The target is a lipocalin-like domain-containing protein from Pontibacter.

Target sequence: MKKTTYVVYLGFIALTTLTACFEVEEPAPSFDAESVKASVQGRWAVEKVSNKLCRDNSCTSNTVAGTPQEYFEFRADSAYVLRTGASINATLCDAYKAEYDQGGVILLSNASRKERFKIVELKANKAVMESTFTGRDPAAVFTDTYYLYR

Starting nanobody, numbered sequentially rather than by an antibody scheme: QVQLVESGGGSVQAGGSLRLSCAASGNIRMFFAMGWFRQGPGKEREGVASILVNYGRAYYTDSVKGRFTISQDNAKNTIYLQMNSLKPEDTAMYFCAGTSDRDIEYLPASDFDYWGRGTQVTVSS

Here is the predicted structure of the unmutated complex.
């Protein structure tokens, strides 16, 4: 039995790419860092966010539409993110250093925060990325999925 | 900065109910957690209930389980505390709080960064 998503099976089991008659689990999609960096540049609006919490094999999830003011903007080695609700006086975005790693990983960091995003889907006008983390209770696993468009 | 304003406090006889509201001046989804805390005369501030805002999971101190319910309304940027079967021991100043820090234990007051000014709840016997 294999864990899905983000697992690549290379030659360890009946997983081969040699014949069509062999049932082989396809490797998970992979994204090279330079291709992801080039493709993600610019501003993306937030269509919706799925917030999932799993603990002890019990999961709950919630999906909430994005607001028109929310965005992720990638600019070379920087990113600018606005995820707070809009008011006429509350327009501050968070600025990050953006690092692009293998497997579609984007690391956003600044003096106060580090966030790890993994690209799940990336098209010209649509992107899906996940951020997974734990808090002080390592048995509680949080997964936030951002559905972006432009 | 986001402001938190509590309302709904007051006086009630034991066995009664009250509903507290905490209106935020910004989008509560910026918080990882929000919660209700209370401080009685000469006591330290203690956690009553908290909710993981984007995930809906709630936590309660033992003395209020089954009697109090925390909830949220994202459209109004508000959390609530429904308090039923009130006891004189529930008499306290009640505070709304929030945090964007994800490395927390959910009820200790030291894990929360944003605080309202409080609303008084008085339960007479």
């Amino acid at each position: 039995m294999k864990k899905t998503t983000y697992v690549v099976y290379l030659g360890f089991i009946a997983l081969t790419t040699l014949t069509a008659c062999f049932e082989v689990e396809e490797p998970a999609p992979s994204f090279d860092a330079e291709s992801v960096k080039a493709s993600v540049q610019g501003r993306w609006a937030v269509e919706k966010v799925s917030n999932k919490l799993c603990r002890d094999n019990s999961c709950t999830s919630n999906t909430v539409a994005g607001t028109p003011q929310e965005y992720f903007e990638f600019r070379a080695d920087s990113a600018y993110v606005l995820r707070t609700g809009a008011s006429i006086n509350a327009t501050l975005c968070d600025a990050y250093k953006a690092e692009y790693d293998q497997g579609g990983v984007i690391l956003l960091s600044n003096a106060s925060r580090k966030e790890r995003f993994k690209i799940v889907e990336l098209k010209a006008n649509k992107a899906v990325m996940e951020s997974t983390f734990t808090g002080r209770d390592p048995a509680a696993v949080f997964t936030d999925t951002y559905y972006l468009y432009r | 900065q986001v402001q938190l304003v509590e309302s709904g406090g007051g006086s009630v006889q034991a066995g009664g109910s009250l509903r507290l509201s905490c209106a935020a001046s910004g989008n509560i989804r910026m918080f990882f957690a929000m919660g209700w805390f209370r401080q009685g005369p000469g006591k330290e501030r203690e956690g009553v209930a908290s909710i993981l805002v984007n995930y809906g999971r709630a936590y309660y101190t033992d003395s209020v389980k089954g009697r109090f319910t925390i909830s949220q309304d994202n459209a109004k940027n508000t959390i609530y505390l429904q308090m039923n079967s009130l006891k004189p021991e529930d008499t306290a100043m009640y505070f709304c709080a929030g945090t964007s820090d994800r490395d927390i234990e959910y009820l200790p007051a030291s894990d929360f960064d944003y605080w309202g000014r409080g609303t008084q709840v008085t339960v007479s016997s």

All structures and binding changes here come from computational prediction, with nothing measured at the bench.

## Variant 1: Tyr55Trp

The nanobody's Tyr55, in CDR2, lies against target Asn51, Lys52, Leu53 and Phe142 and hydrogen-bonds to Asp144. Tryptophan here gives a large predicted loss. No reliable binding pose emerges, perhaps because the indole is too bulky and lacks the hydroxyl suited to that aspartate.

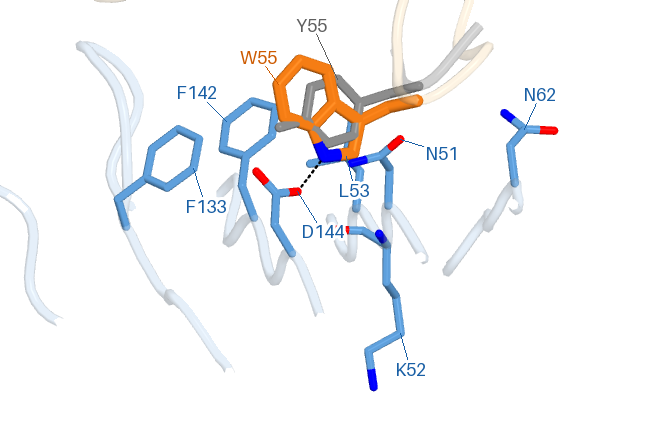
Tyr55Trp, with the old side chain gray, the new one orange, and target residues including Leu53, Phe142 and Asp144 blue. The close-ups each come from a single predicted structure, whose polar contacts are dashed; only those that persist from model to model count as bonds in the text.

## Variant 2: Asn54Ser

Next door in CDR2, Asn54 rests on target Asn51. With serine, computed binding goes up, and this becomes the working design. Ser54 keeps that contact and adds a backbone hydrogen bond to target Asn62, while binder Met30 moves from target Thr84 to Gly85. A smaller side chain may let the loop settle more comfortably.

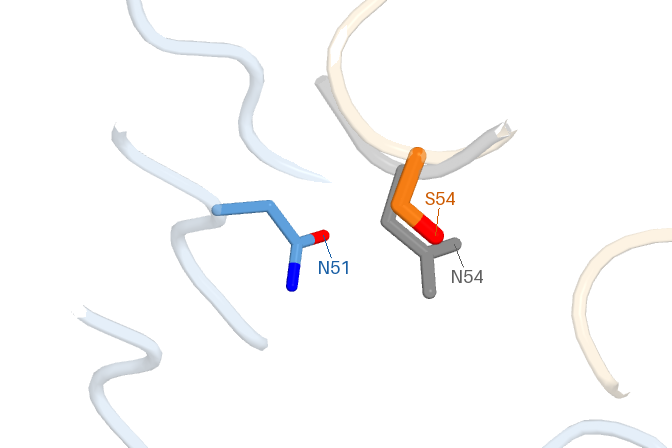
Asn54Ser beside target Asn51.

## Variant 3: Arg57Phe/Tyr59Gln/Asp103Tyr/Pro108Tyr

Arg57 in CDR2 contacts target Leu53, and Asp103 in CDR3 forms a salt bridge with target Arg136. Tyr59 and Pro108 have no consistent partners. The modelled interface improves, so all four substitutions carry forward.

Phe57 covers target Leu53 and Arg55, Gln59 grazes that arginine, and Tyr108 stays unengaged. Tyr103 lies on target Gly135 and Arg136, with a backbone hydrogen bond to the latter, while binder Glu105 loses its salt bridge there. Replacing a positive charge with a ring beside a leucine and an arginine plausibly helps, but that effect is not isolated.

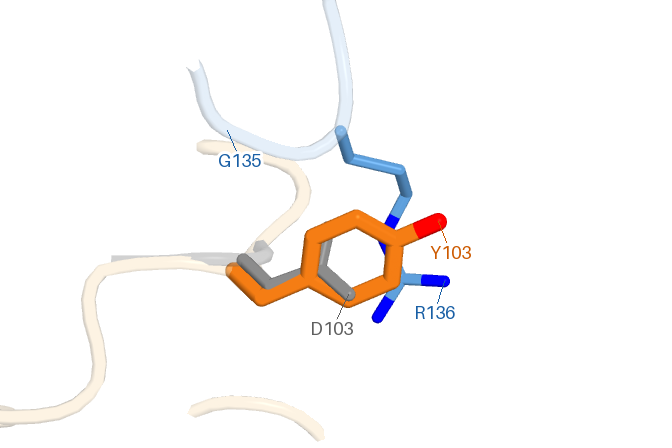
Asp103Tyr with target Gly135 and Arg136.

## Variant 4: Met30Phe/Ala33Gly/Phe57Pro/Tyr103Asp

In CDR1, Met30 touches target Gly85 and Ala33 makes no lasting contact. Phe57 covers target Leu53 and Arg55, and Tyr103 meets target Gly135 and Arg136. The variant comes out far behind in the prediction.

Phe30 adds target Ala86 and Asp103 restores its salt bridge, but Pro57 loses target Arg55. Proline and glycine may also disturb the loops' backbones enough to outweigh the added contacts.

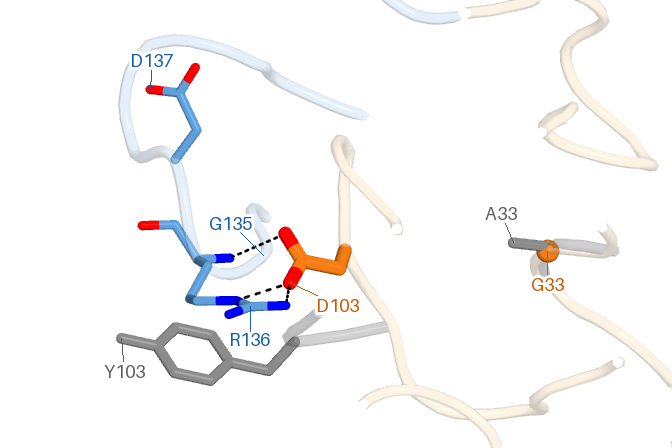
Tyr103Asp and Ala33Gly, the old binder overlaid on the new pose, with target Gly135, Arg136 and Asp137.

## Variant 5: Arg29Gly/Tyr103Leu/Tyr106Thr

Arg29 in CDR1 lies along target Val64 and Thr84, hydrogen-bonding to the threonine. In CDR3, Tyr103 holds target Gly135 and Arg136, and Tyr106 skims target Asp137, Ala140 and Phe142. These substitutions are expected to reduce affinity sharply.

Gly29 only brushes target Thr84, and Leu103 and Thr106 disengage. The nanobody shifts, bringing its Arg102 to target Asp144 and its Ile104 to target Gly135 and Phe142. Those contacts apparently cannot make up for trimming three large side chains.

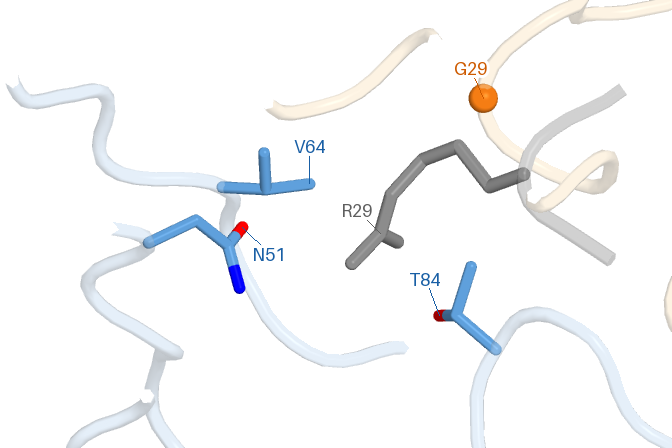
Arg29Gly near target Asn51, Val64 and Thr84.

## Variant 6: Tyr55Ser

Serine replaces the tyrosine that spans target Asn51, Lys52, Leu53 and Phe142 and bonds to Asp144. Computed binding goes down steeply, and the nanobody cannot be placed with confidence. A hydroxyl alone seems insufficient: given the tryptophan result, the site probably needs tyrosine's particular shape and reach.

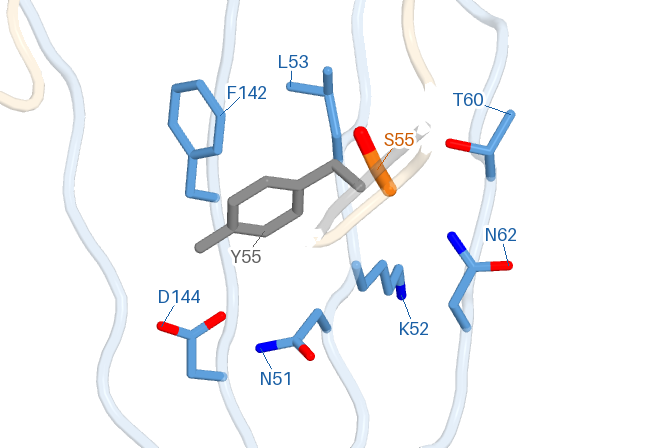
Tyr55Ser laid onto the earlier pose, with target Asn51, Leu53, Phe142 and Asp144.

## Variant 7: Met30Tyr/Leu52Phe/Arg102Trp/Glu105Tyr

Binder Met30, Leu52, Arg102 and Glu105 touch target Gly85, Phe142, Phe133 and Arg136, respectively. Making them all aromatic brings a predicted loss.

In a shifted pose, Tyr30 moves to target Ala86 and Ser87, and Phe52 adds target Leu53. Trp102 also reaches target Thr5, Thr134 and Gly135, and Tyr105 adds target Asp137. These broader contacts do not explain the decline.

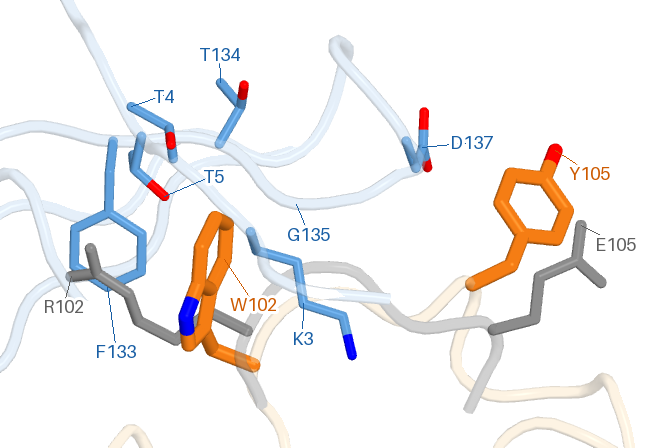
Arg102Trp and Glu105Tyr with target Thr5, Phe133, Thr134, Gly135 and Asp137.

## Variant 8: Gly56Arg/Tyr103Asp/Tyr114Arg

Gly56 in CDR2 lightly touches target Asn62, Tyr103 sits on target Gly135 and Arg136, and Tyr114 in CDR3 has no regular partner. This set is expected to enhance affinity and joins the working design.

Asp103 gives up the ring's packing for a salt bridge to target Arg136 and keeps the backbone hydrogen bond. Arg56 remains marginal, and Arg114 unengaged. Charge pairing is a reasonable explanation, though the new arginines could act indirectly, and the same aspartate did not rescue variant 4.

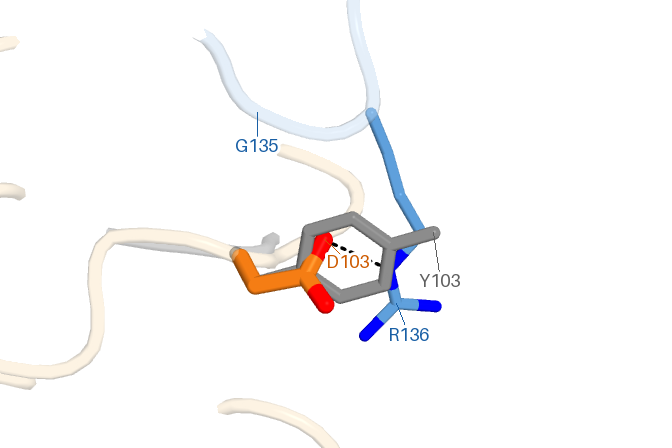
Tyr103Asp next to target Gly135 and Arg136.

## Variant 9: Asn27Thr/Phe32Trp/Tyr55Asp/Phe57His

In CDR1, Asn27 meets target Gly85, and Phe32 nestles against target Phe133 and Phe142. Tyr55 and Phe57 share target Leu53, with the tyrosine also bonding to target Asp144. The modelled interface deteriorates badly, leaving no trustworthy pose. Asp55 is a likely contributor, since it removes the ring and would put a negative charge near the target's aspartate.

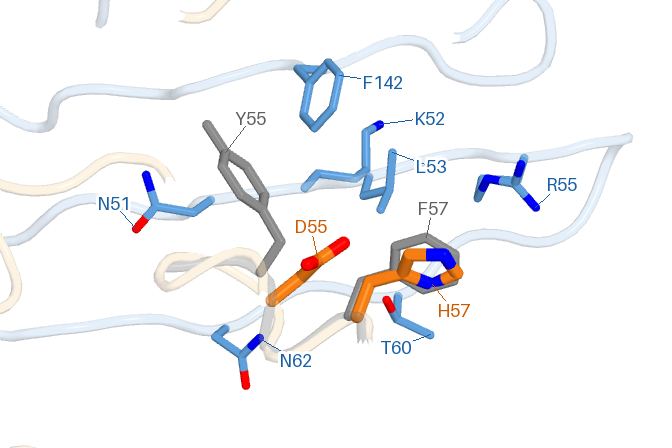
Tyr55Asp and Phe57His laid onto the earlier pose, with target Leu53, Arg55 and Phe142.

## Variant 10: Asn27His/Leu52Trp/Arg102Met/Asp103Gln

Binder Asn27, Leu52 and Arg102 contact target Gly85, Phe142 and Phe133, respectively, while Asp103 pairs with target Arg136. The result is a heavy predicted loss. The pose is too uncertain to read, but tryptophan might crowd the space beside target Phe142, and neutral glutamine cannot form the salt bridge.

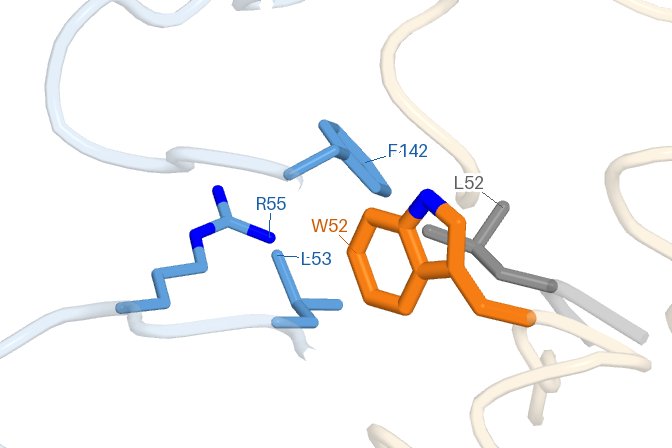
Leu52Trp near target Leu53, Arg55 and Phe142.

## Variant 11: Arg29Leu/Tyr55Trp/Arg102Phe/Asp111Tyr

In the working design, Arg29 hydrogen-bonds to target Asn51 and leans on Val64, while Asp111 in CDR3 forms a salt bridge with target Arg136. Tyr55 occupies its usual site, and Arg102 touches target Phe133. Computed binding drops a long way, with no dependable pose. Tyr55Trp was damaging alone and could be enough, although losing the polar contacts may add to it.

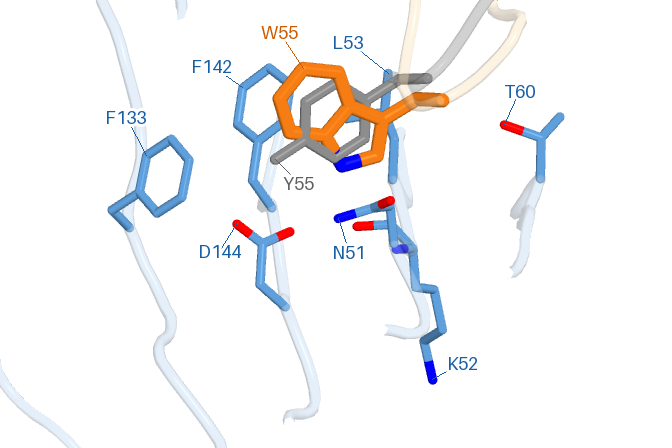
Tyr55Trp among target Asn51, Leu53, Phe142 and Asp144.

## Variant 12: Arg29Trp/Ser54Gln/Ile104Trp/Asp111Glu

Binder Arg29 and Ser54 both meet target Asn51. In CDR3, Ile104 grazes target Arg136 and Asp111 pairs with its charge. This combination falls well behind in the prediction, and no convincing complex forms even with Tyr55 intact. Every replacement is larger, so crowding is a plausible cause.

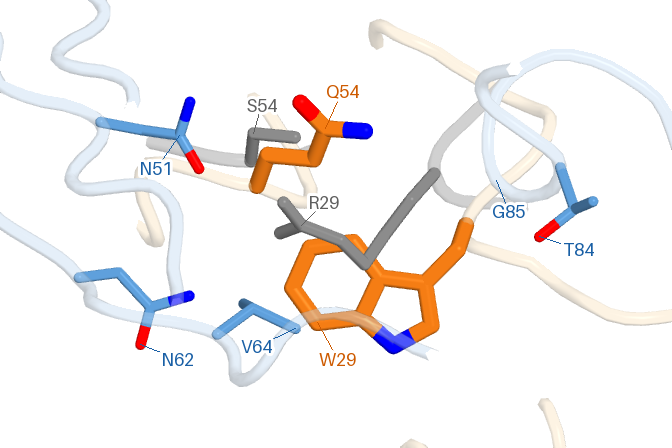
Arg29Trp and Ser54Gln with target Asn51, Asn62, Val64 and Thr84.

## Variant 13: Tyr55Ala/Phe57Ser/Arg102Lys/Asp111Asn

Tyr55 and Phe57 cover the target strand around Leu53, Arg102 rests on target Phe133, and Asp111 pairs with target Arg136. Affinity is expected to fall greatly. The nanobody's placement becomes unreliable, probably because both CDR2 rings disappear along with a salt bridge.

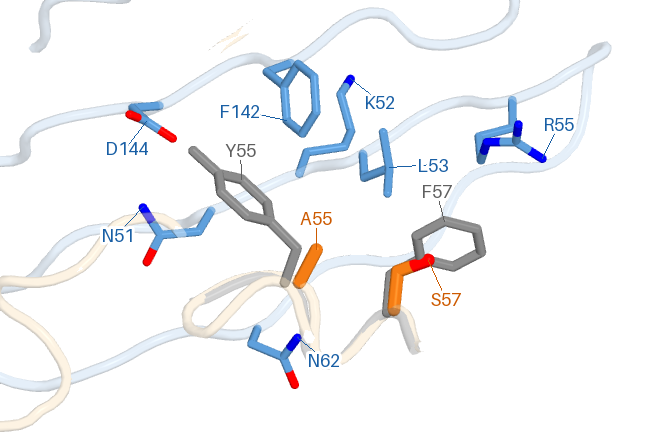
Tyr55Ala and Phe57Ser laid onto the earlier pose, with target Leu53, Arg55, Phe142 and Asp144.

## Variant 14: Ser54Asn/Phe57Pro/Ser110Lys

Ser54 touches target Asn51, Phe57 spans target Leu53 and Arg55, and Ser110 in CDR3 has no stable contact. The modelled interface deteriorates.

Asn54 keeps its partner and Lys110 finds none, but Pro57 loses target Arg55. Binder Asn27 and Tyr106 also release target Gly85 and Asp137, respectively. Undoing the favorable serine and removing the ring may both contribute.

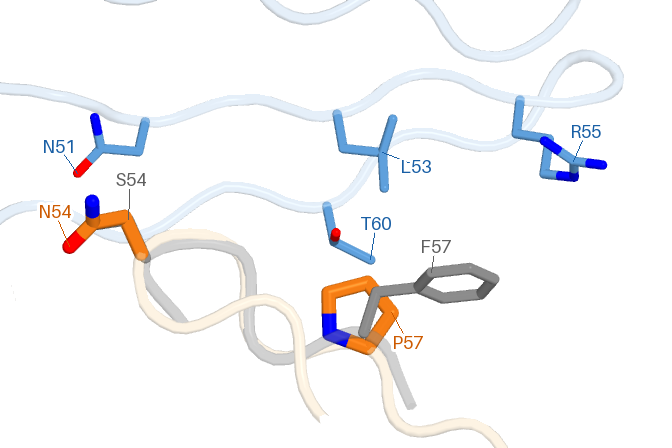
Phe57Pro and Ser54Asn with target Asn51, Leu53 and Arg55.

## Variant 15: Arg56Gly/Phe57His/Asp103Gly/Glu105Asp

Arg56 skims target Asn62, Phe57 lies over target Leu53 and Arg55, and binder Asp103 and Glu105 both engage target Arg136. A large predicted loss follows.

Gly56 stays marginal, and His57 keeps only target Leu53. Gly103 loses the salt bridge and backbone hydrogen bond, Asp105 disengages, and binder Asn27 and Tyr106 again lose their partners. Loosening CDR2 and CDR3 together likely explains the size of the drop.

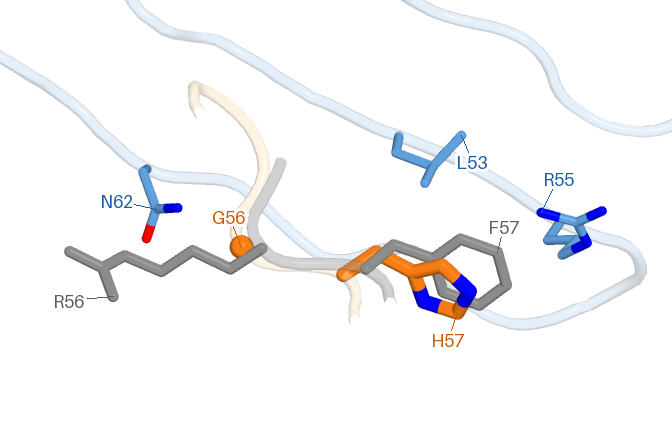
Phe57His and Arg56Gly with target Leu53, Arg55 and Asn62.

## The resulting design and what the target favors

Variant 8 is the best overall, far ahead of the start in the prediction and with a confidently modelled interface. It carries Asn54Ser/Gly56Arg/Arg57Phe/Tyr59Gln/Pro108Tyr/Tyr114Arg, with position 103 back to aspartate.

Final sequence: QVQLVESGGGSVQAGGSLRLSCAASGNIRMFFAMGWFRQGPGKEREGVASILVSYRFAQYTDSVKGRFTISQDNAKNTIYLQMNSLKPEDTAMYFCAGTSDRDIEYLYASDFDRWGRGTQVTVSS

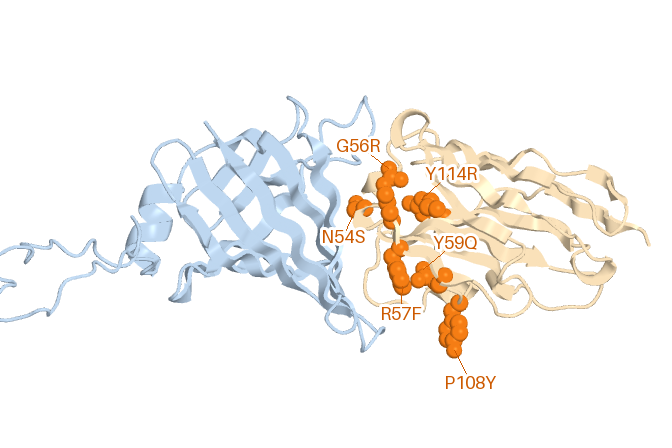
The final complex, with the target pale blue, the binder pale orange, and side chains that differ from the start as orange spheres.

The predictions favor a CDR2 fitted to the target's strands: tyrosine at 55 to pack and reach target Asp144, a small serine at 54, and phenylalanine at 57 across target Leu53 and Arg55. Only positions 54 and 55 were changed alone, so the evidence is firmest there.

Around that center, hydrophobic Phe32 and Leu52 meet target Phe142, and the long side chains of Arg29 and Arg102 reach target Asn51 and Phe133, respectively. In CDR3, acidic Asp103 and Asp111 pair with target Arg136, while Tyr106 hydrogen-bonds to target Asp137.

The predictions argue against replacing binder Tyr55, and against combinations that put proline, histidine or serine at 57, strip the contacts around target Arg136, or enlarge several interface side chains at once.